Student: The target is a DUF72 domain-containing protein, possibly just one domain of it.

Its sequence: MDVRIGISGWTYKPWRGSFYPPGLPQRSELGYVAERMNSVEINGSFYSLQRRSSFETWAASVPADFIFAVKGGRFITHMKKLNDIAVPLANFYASGVLALGPRLGPFLWQLPPTLGFDAARMTAFFDQLPRTAGEAAAVAAGHDARVPEDHALTSTAHPDQRLRHTVEVRHETFRDPAFYALLRRHDVGLVIADNPGKWPIIEELTTDFTYVRLHGHEELYASGYSDESLDAWAEKVRGWLAQGQDVYVYCDNDIKVRAPYDAMGLLARVQGERAATT

The starting 92-residue minibinder: SFGLADEPLLTDEEKEIVVEENKKIMKELEIYVKKNAEPEETEEDIKDKLTFLYYLTAEYLINKILFERTGDKDFLIDIIEIIEDIEEFFNQ

Predicted structure:
Amino acid sequence: MDVRIGISGWTYKPWRGSFYPPGLPQRSELGYVAERMNSVEINGSFYSLQRRSSFETWAASVPADFIFAVKGGRFITHMKKLNDIAVPLANFYASGVLALGPRLGPFLWQLPPTLGFDAARMTAFFDQLPRTAGEAAAVAAGHDARVPEDHALTSTAHPDQRLRHTVEVRHETFRDPAFYALLRRHDVGLVIADNPGKWPIIEELTTDFTYVRLHGHEELYASGYSDESLDAWAEKVRGWLAQGQDVYVYCDNDIKVRAPYDAMGLLARVQGERAATT
Amino acid sequence: SFGLADEPLLTDEEKEIVVEENKKIMKELEIYVKKNAEPEETEEDIKDKLTFLYYLTAEYLINKILFERTGDKDFLIDIIEIIEDIEEFFNQ
Repeated sequence: MDVRIGISGWTYKPWRGSFYPPGLPQRSELGYVAERMNSVEINGSFYSLQRRSSFETWAASVPADFIFAVKGGRFITHMKKLNDIAVPLANFYASGVLALGPRLGPFLWQLPPTLGFDAARMTAFFDQLPRTAGEAAAVAAGHDARVPEDHALTSTAHPDQRLRHTVEVRHETFRDPAFYALLRRHDVGLVIADNPGKWPIIEELTTDFTYVRLHGHEELYASGYSDESLDAWAEKVRGWLAQGQDVYVYCDNDIKVRAPYDAMGLLARVQGERAATT
Repeated sequence: SFGLADEPLLTDEEKEIVVEENKKIMKELEIYVKKNAEPEETEEDIKDKLTFLYYLTAEYLINKILFERTGDKDFLIDIIEIIEDIEEFFNQ
């Protein structure tokens, strides 16, 4: 069973001179993170189509064993609300995610709080998601001019590489056994999103991996996790690993420079316990 | 384009308002983004930021018109989320 713990994004101004040592160039920040944890969730992809060269640079900046989760584009989930997304998905995959190669991890599809559960809409979305890198390359071939042909990546050296998908929901109607059954039928994860009660927290295992986002327990995007809270999360992570789940955890409490310390703290707890029990 | 099939239809006049108002907003945002650019940011990085802001402010204007016309609070909630996304974007 595999465990990946890290942060969502890594280019935050308040981290310079605190988490990042003074004088560390911005281009060196990802490598600095990769020395201290084994995964990040790419979140720049939520805001815009990233350049192929950016994915190539990110892959080159980390060890071979490092994993990138990739947040799906806001245009697909929030603006389109999952409607008419064949070309948007093609552009997303053609933008360069496949350049991550073996370091490519799960795709996170965060849904807006106004998007409630609709079985037909969710089924249509899940049916369009590529389940292998080869399928993603085929999807990418449908891109339009938003990704120019000379910048597009529509091929993979790893066509059989499995692609994992997970959905983060923010509408209470998703608290529904029919939704959990749909996720299981489509082999899609359900994000466990810790937050101070703003959005639903749903702990349902729907696939062979668990994906956790830690948004801050007391103050959204800001508050750190206490030693007691990190101990409790480490116990949950160990429990999921014991059930045969691969586990992905991303700290998103970045505003007060807590995310990287909480991620390192959680990783040390999980790795220390595994080493102690062997 | 914005997926109008699932939302109240904007009239052609309303679409023109969105385009024209968005040009005004983006003119000011471009000045701000370029003035506050980090030394390591390339022209391509700035273009990516402005592309994101363009679509986000267009979405804001669309939801604003739809909320004013319908009173449906879901458009107001979407506006609030858009504002939060803009704030988070500028914190990065």

What is the site like?

Tutor: Its helices and loops present basic residues, including R51, R74 and K81, alongside hydrophobic Y47 and M79. The binder faces them mainly with helices 2 and 3. All structures and outcomes here are computed, not measured.

Student: Does swapping the binder's E to Y at position 88 weaken binding?

Tutor: No, predicted binding looks unaffected. On helix 3, E88 only grazes the target's Y47 and Y221. Tyrosine rests against Y47 and hydrogen-bonds to target Y12 and D254, with no net benefit.

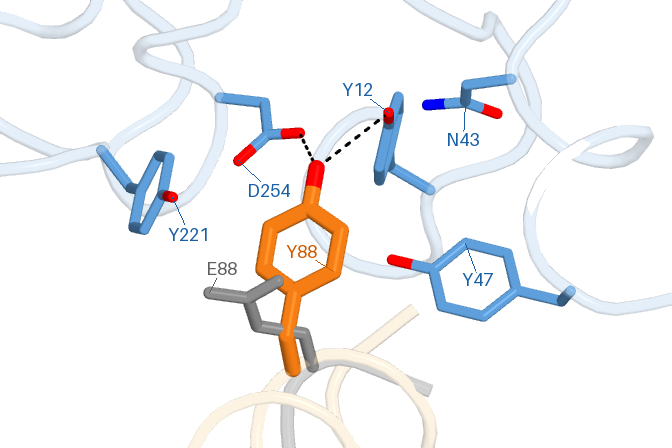
E to Y at position 88, with the old side chain gray, the new orange, and target residues including Y12, Y47 and D254 blue. These views use one predicted model apiece and draw its polar contacts as dashes; the text counts only contacts that most of the models share.

Student: Is D to E at position 85 a help, a hindrance or neither?

Tutor: A predicted hindrance. Either acid forms a salt bridge from helix 3 to target R74, and glutamate adds packing against R74 and F46. Its extra length may fit less comfortably.

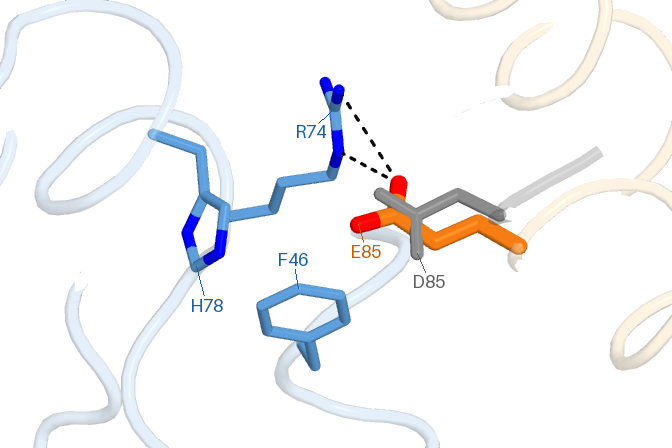
D to E at position 85, beside target F46, R74 and H78.

Student: Would the mutant with E to P at position 40 bind better or worse than the running best?

Tutor: About the same, as modelled. This loop glutamate has no lasting target contact, and proline's new contact with target Q26 seems to add little.

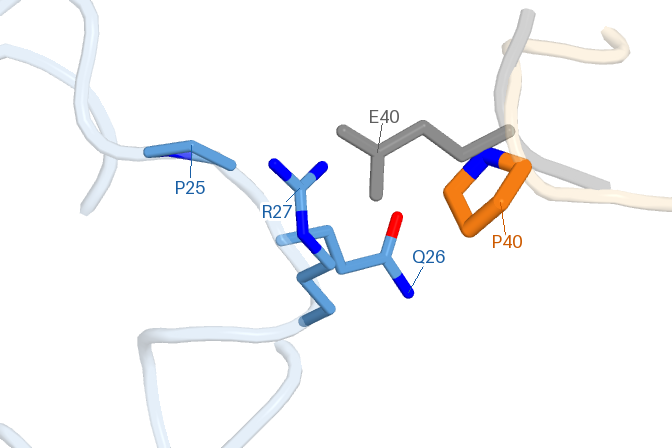
E to P at position 40, near target P25, Q26 and R27.

Student: Does F to L at position 89 cost us anything?

Tutor: No, predicted binding holds. Leucine gives up this helix 3 ring's contact with target Y47, while binder F2 picks up target R146.

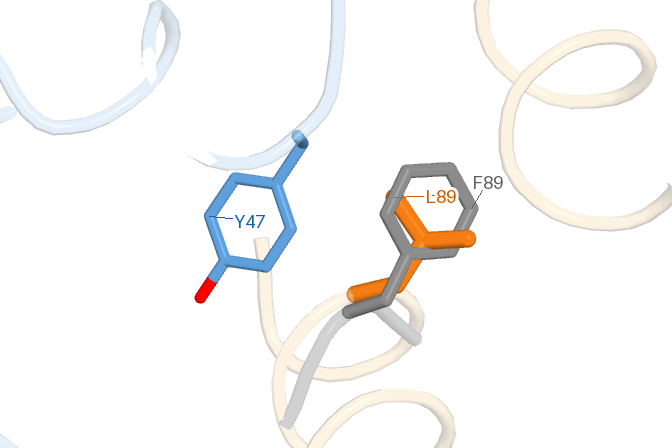
F to L at position 89, with target Y47.

Student: True or false: L to I at position 56 would favor binding.

Tutor: True, with a large predicted gain, making this mutant the running best. Both side chains reach from helix 2 to target R74, so the contacts don't explain it. Isoleucine branches nearer the backbone and perhaps fits more snugly.

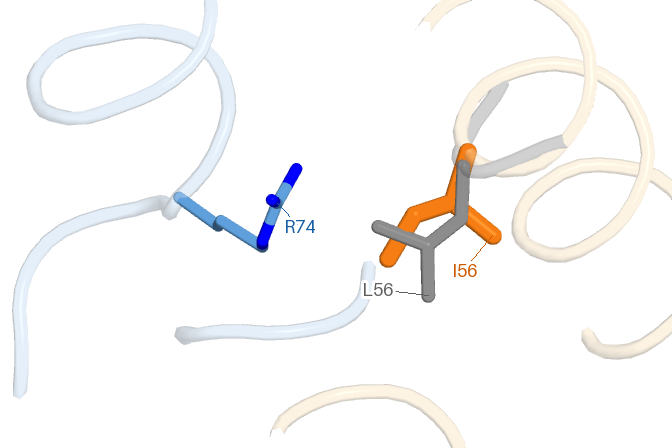
L to I at position 56, beside target R74.

Student: Take these together: E to D at position 59, D to N at position 72, E to D at position 81 and E to K at position 88. Do they weaken binding?

Tutor: No, they strengthen predicted binding, and all four enter the running best. E88 here hydrogen-bonds to target Y47 but lies near the like-charged D252; lysine pairs with that acid and leans on target Y221. D59 retains contact with target R74 and M79, D81 with target P113, and loop residue 72 stays unengaged. Binder E40, Y55 and Q92 also gain contacts. No single swap can take the credit.

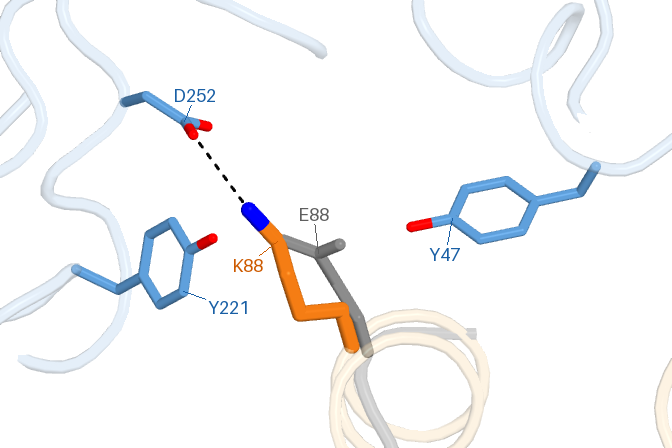
E to K at position 88, with target Y47, Y221 and D252.

Student: What is your verdict on going back from K to E at position 88?

Tutor: Neither help nor hindrance, by prediction. The target Y221 contact goes, and a like charge replaces the salt bridge to target D252. That attractive-looking pair is therefore unlikely to explain the previous gain alone.

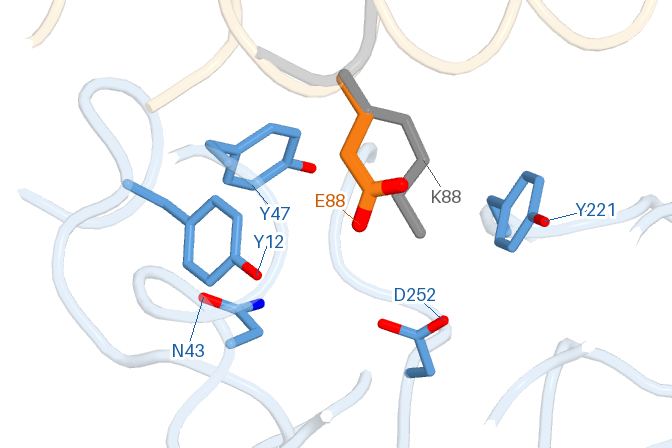
K to E at position 88, with target Y47, Y221 and D252.

Student: Suppose I order the mutant with D to E at position 59. Better or worse?

Tutor: Expect about the same binding. This helix 2 acid bridges to target R74 at either length. Its contact with target M79 disappears, as does binder Q92's hydrogen bond to target Y47, apparently harmlessly.

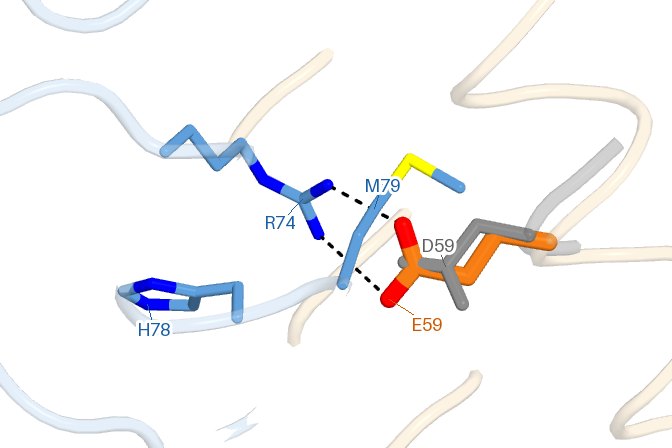
D to E at position 59, near target R74, H78 and M79.

Student: Does D to Y at position 6 cost any binding?

Tutor: No, it gains predicted binding and joins the running best. Aspartate only brushes target K80, whereas tyrosine lies against K81. The surrounding binder loop engages too: G3's backbone hydrogen-bonds to K80, L4 meets target M79, and A5 forms a backbone-to-backbone hydrogen bond with M79. This plausibly outweighs binder D59 losing its contacts with R74 and M79.

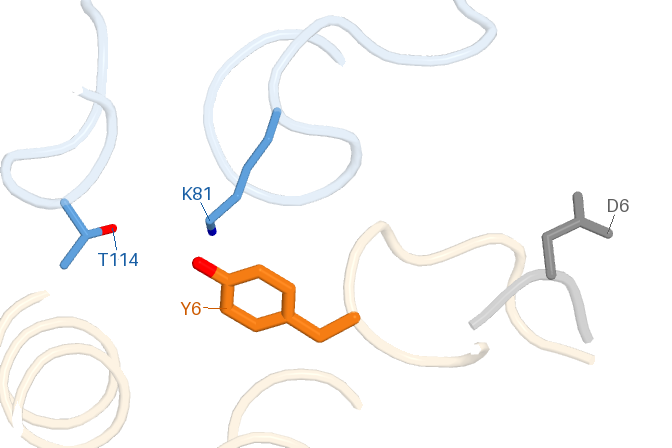
D to Y at position 6, near target K81 and T114, with the old binder overlaid on the new pose.

Student: True or false: F to K at position 52 would favor binding.

Tutor: False; predicted binding falls sharply. From helix 2, phenylalanine covers target Y47 and M79. Lysine touches Y47 and S48 but leaves M79, and binder I56 and D81 both lose target R74. A flexible, charged chain probably substitutes poorly for a ring on this hydrophobic patch.

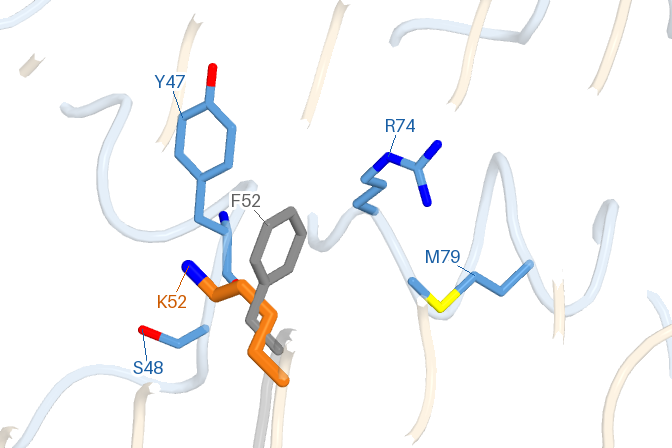
F to K at position 52, among target Y47, S48, R74 and M79.

Student: Does E to K at position 38 weaken binding?

Tutor: No, modelled binding looks unaffected. The loop loses its salt bridge to target K13 and puts a positive charge near target R16. Water may screen these charges.

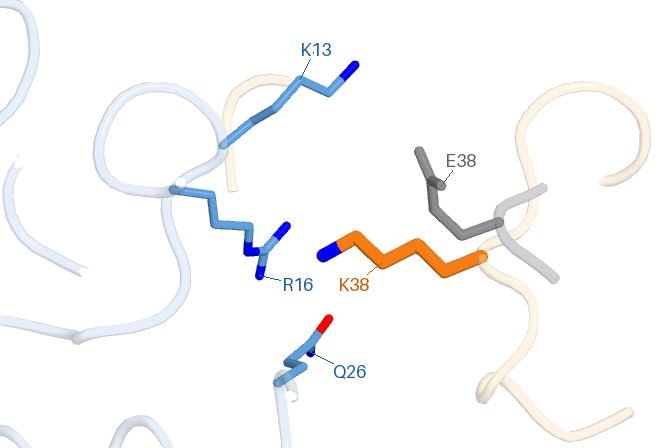
E to K at position 38, near target K13, R16 and Q26.

Student: And E to D at position 38: help, hindrance or neither?

Tutor: Neither, in the predictions. The shorter acid hardly reaches target K13, again suggesting that this salt bridge is dispensable.

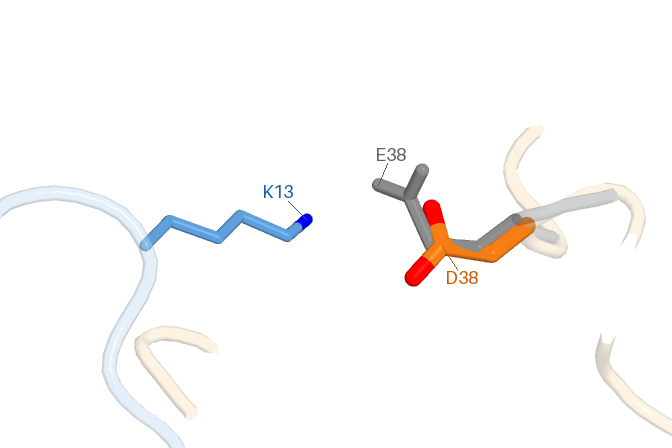
E to D at position 38, with target K13.

Student: Is N to D at position 72 better or worse than the running best?

Tutor: Predicted binding is about the same. Neither residue holds on to the target, although binder E44 gains a salt bridge to target R51.

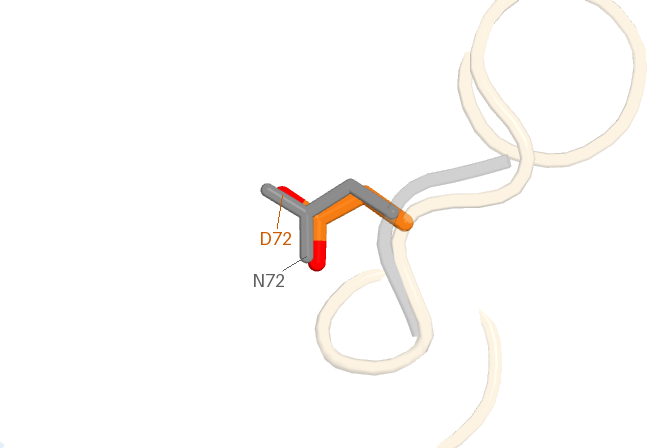
N to D at position 72, with no target residue close enough to draw.

Student: Is there a cost to E to D at position 44?

Tutor: No, computed binding holds. On helix 2, glutamate skims target R51 and aspartate settles against it, while binder D45 loses its salt bridge to that arginine. The changes may cancel.

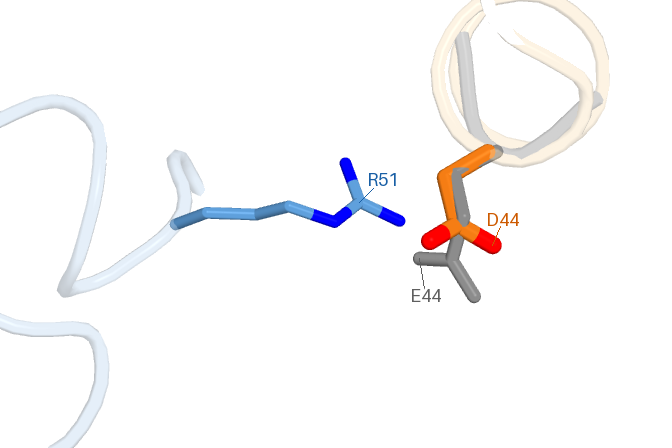
E to D at position 44, beside target R51.

Student: True or false: A to V at position 5 would favor binding.

Tutor: False; binding is expected to stay level. Valine keeps the backbone hydrogen bond to target M79 and the contacts with K80 and K81. Its extra packing against M79 brings no evident advantage.

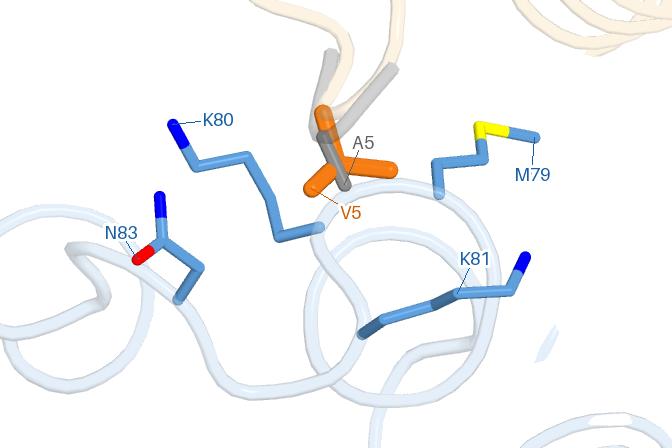
A to V at position 5, near target M79, K80 and K81.

Student: Does D to W at position 85 weaken binding?

Tutor: Yes, it is predicted to. Tryptophan still touches target F46 and adds Y47 and Q110, but both this position and binder D81 lose their salt bridges to target R74. With the glutamate result, that suggests both charge and small size matter.

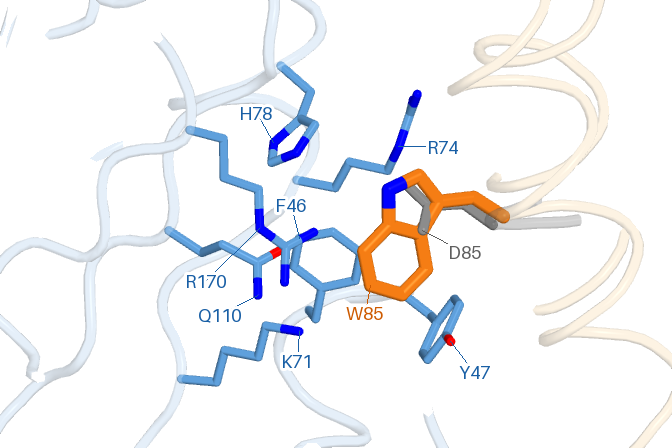
D to W at position 85, among target F46, Y47, R74 and Q110.

Student: What is your verdict on combining F to D at position 52, I to Y at position 82, K to W at position 88 and Q to L at position 92?

Tutor: A hindrance to predicted binding. Residue 52 trades target Y47 and M79 for S48, and residue 88 trades target Y221 and D252 for Y47. Residue 82 loses a faint touch on target R74, and residue 92 leaves target Y12. Binder D81 and E84 also lose salt bridges. Removing F52 is a reasonable suspect, but these swaps aren't separated.

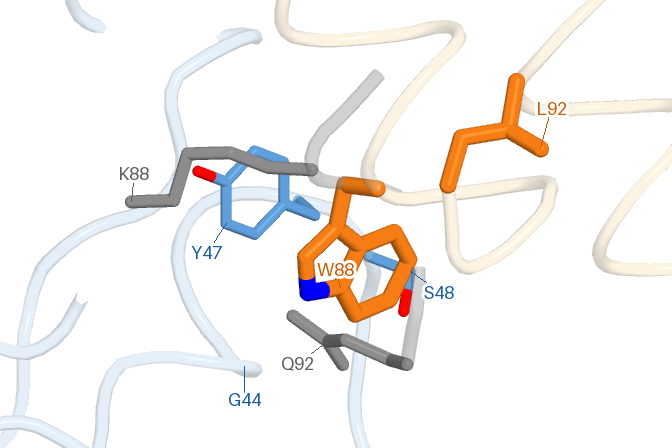
K to W at position 88 and Q to L at position 92, near target G44, Y47 and S48, with the old binder overlaid on the new pose.

Student: Which design ranks best overall?

Tutor: The mutant carrying Y6, I56, D59, N72, D81 and K88. Its predicted binding is far better than the start's, and its interface is modelled confidently.

Its sequence: SFGLAYEPLLTDEEKEIVVEENKKIMKELEIYVKKNAEPEETEEDIKDKLTFLYYITADYLINKILFERTGNKDFLIDIIDIIEDIEKFFNQ

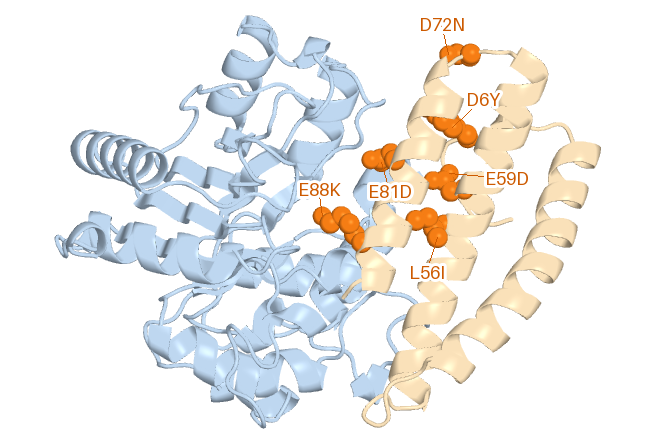
The final complex, with the target pale blue, the binder pale orange, and side chains differing from the start as orange spheres.

Student: So what does this target want from a binder?

Tutor: The predictions favor a hydrophobic center on helix 2: an aromatic F52 over target Y47 and M79, and isoleucine rather than leucine at 56, against target R74 and M79. They also favor tyrosine at 6 against target K81, with the neighboring backbone hydrogen-bonded to target M79 and K80.

On helix 3, they favor a short acid at 85 facing target R74. Binder D81 shares that arginine, though its own contribution is never isolated. Binder D48, D78 and E84 pair with target R51, K81 and K198 respectively, but are never varied.

Positions 38 and 88 tolerate charge reversal, so a visible salt bridge need not be an important one. What the predictions advise against is a charged residue in place of F52, or a longer or bulkier one in place of D85.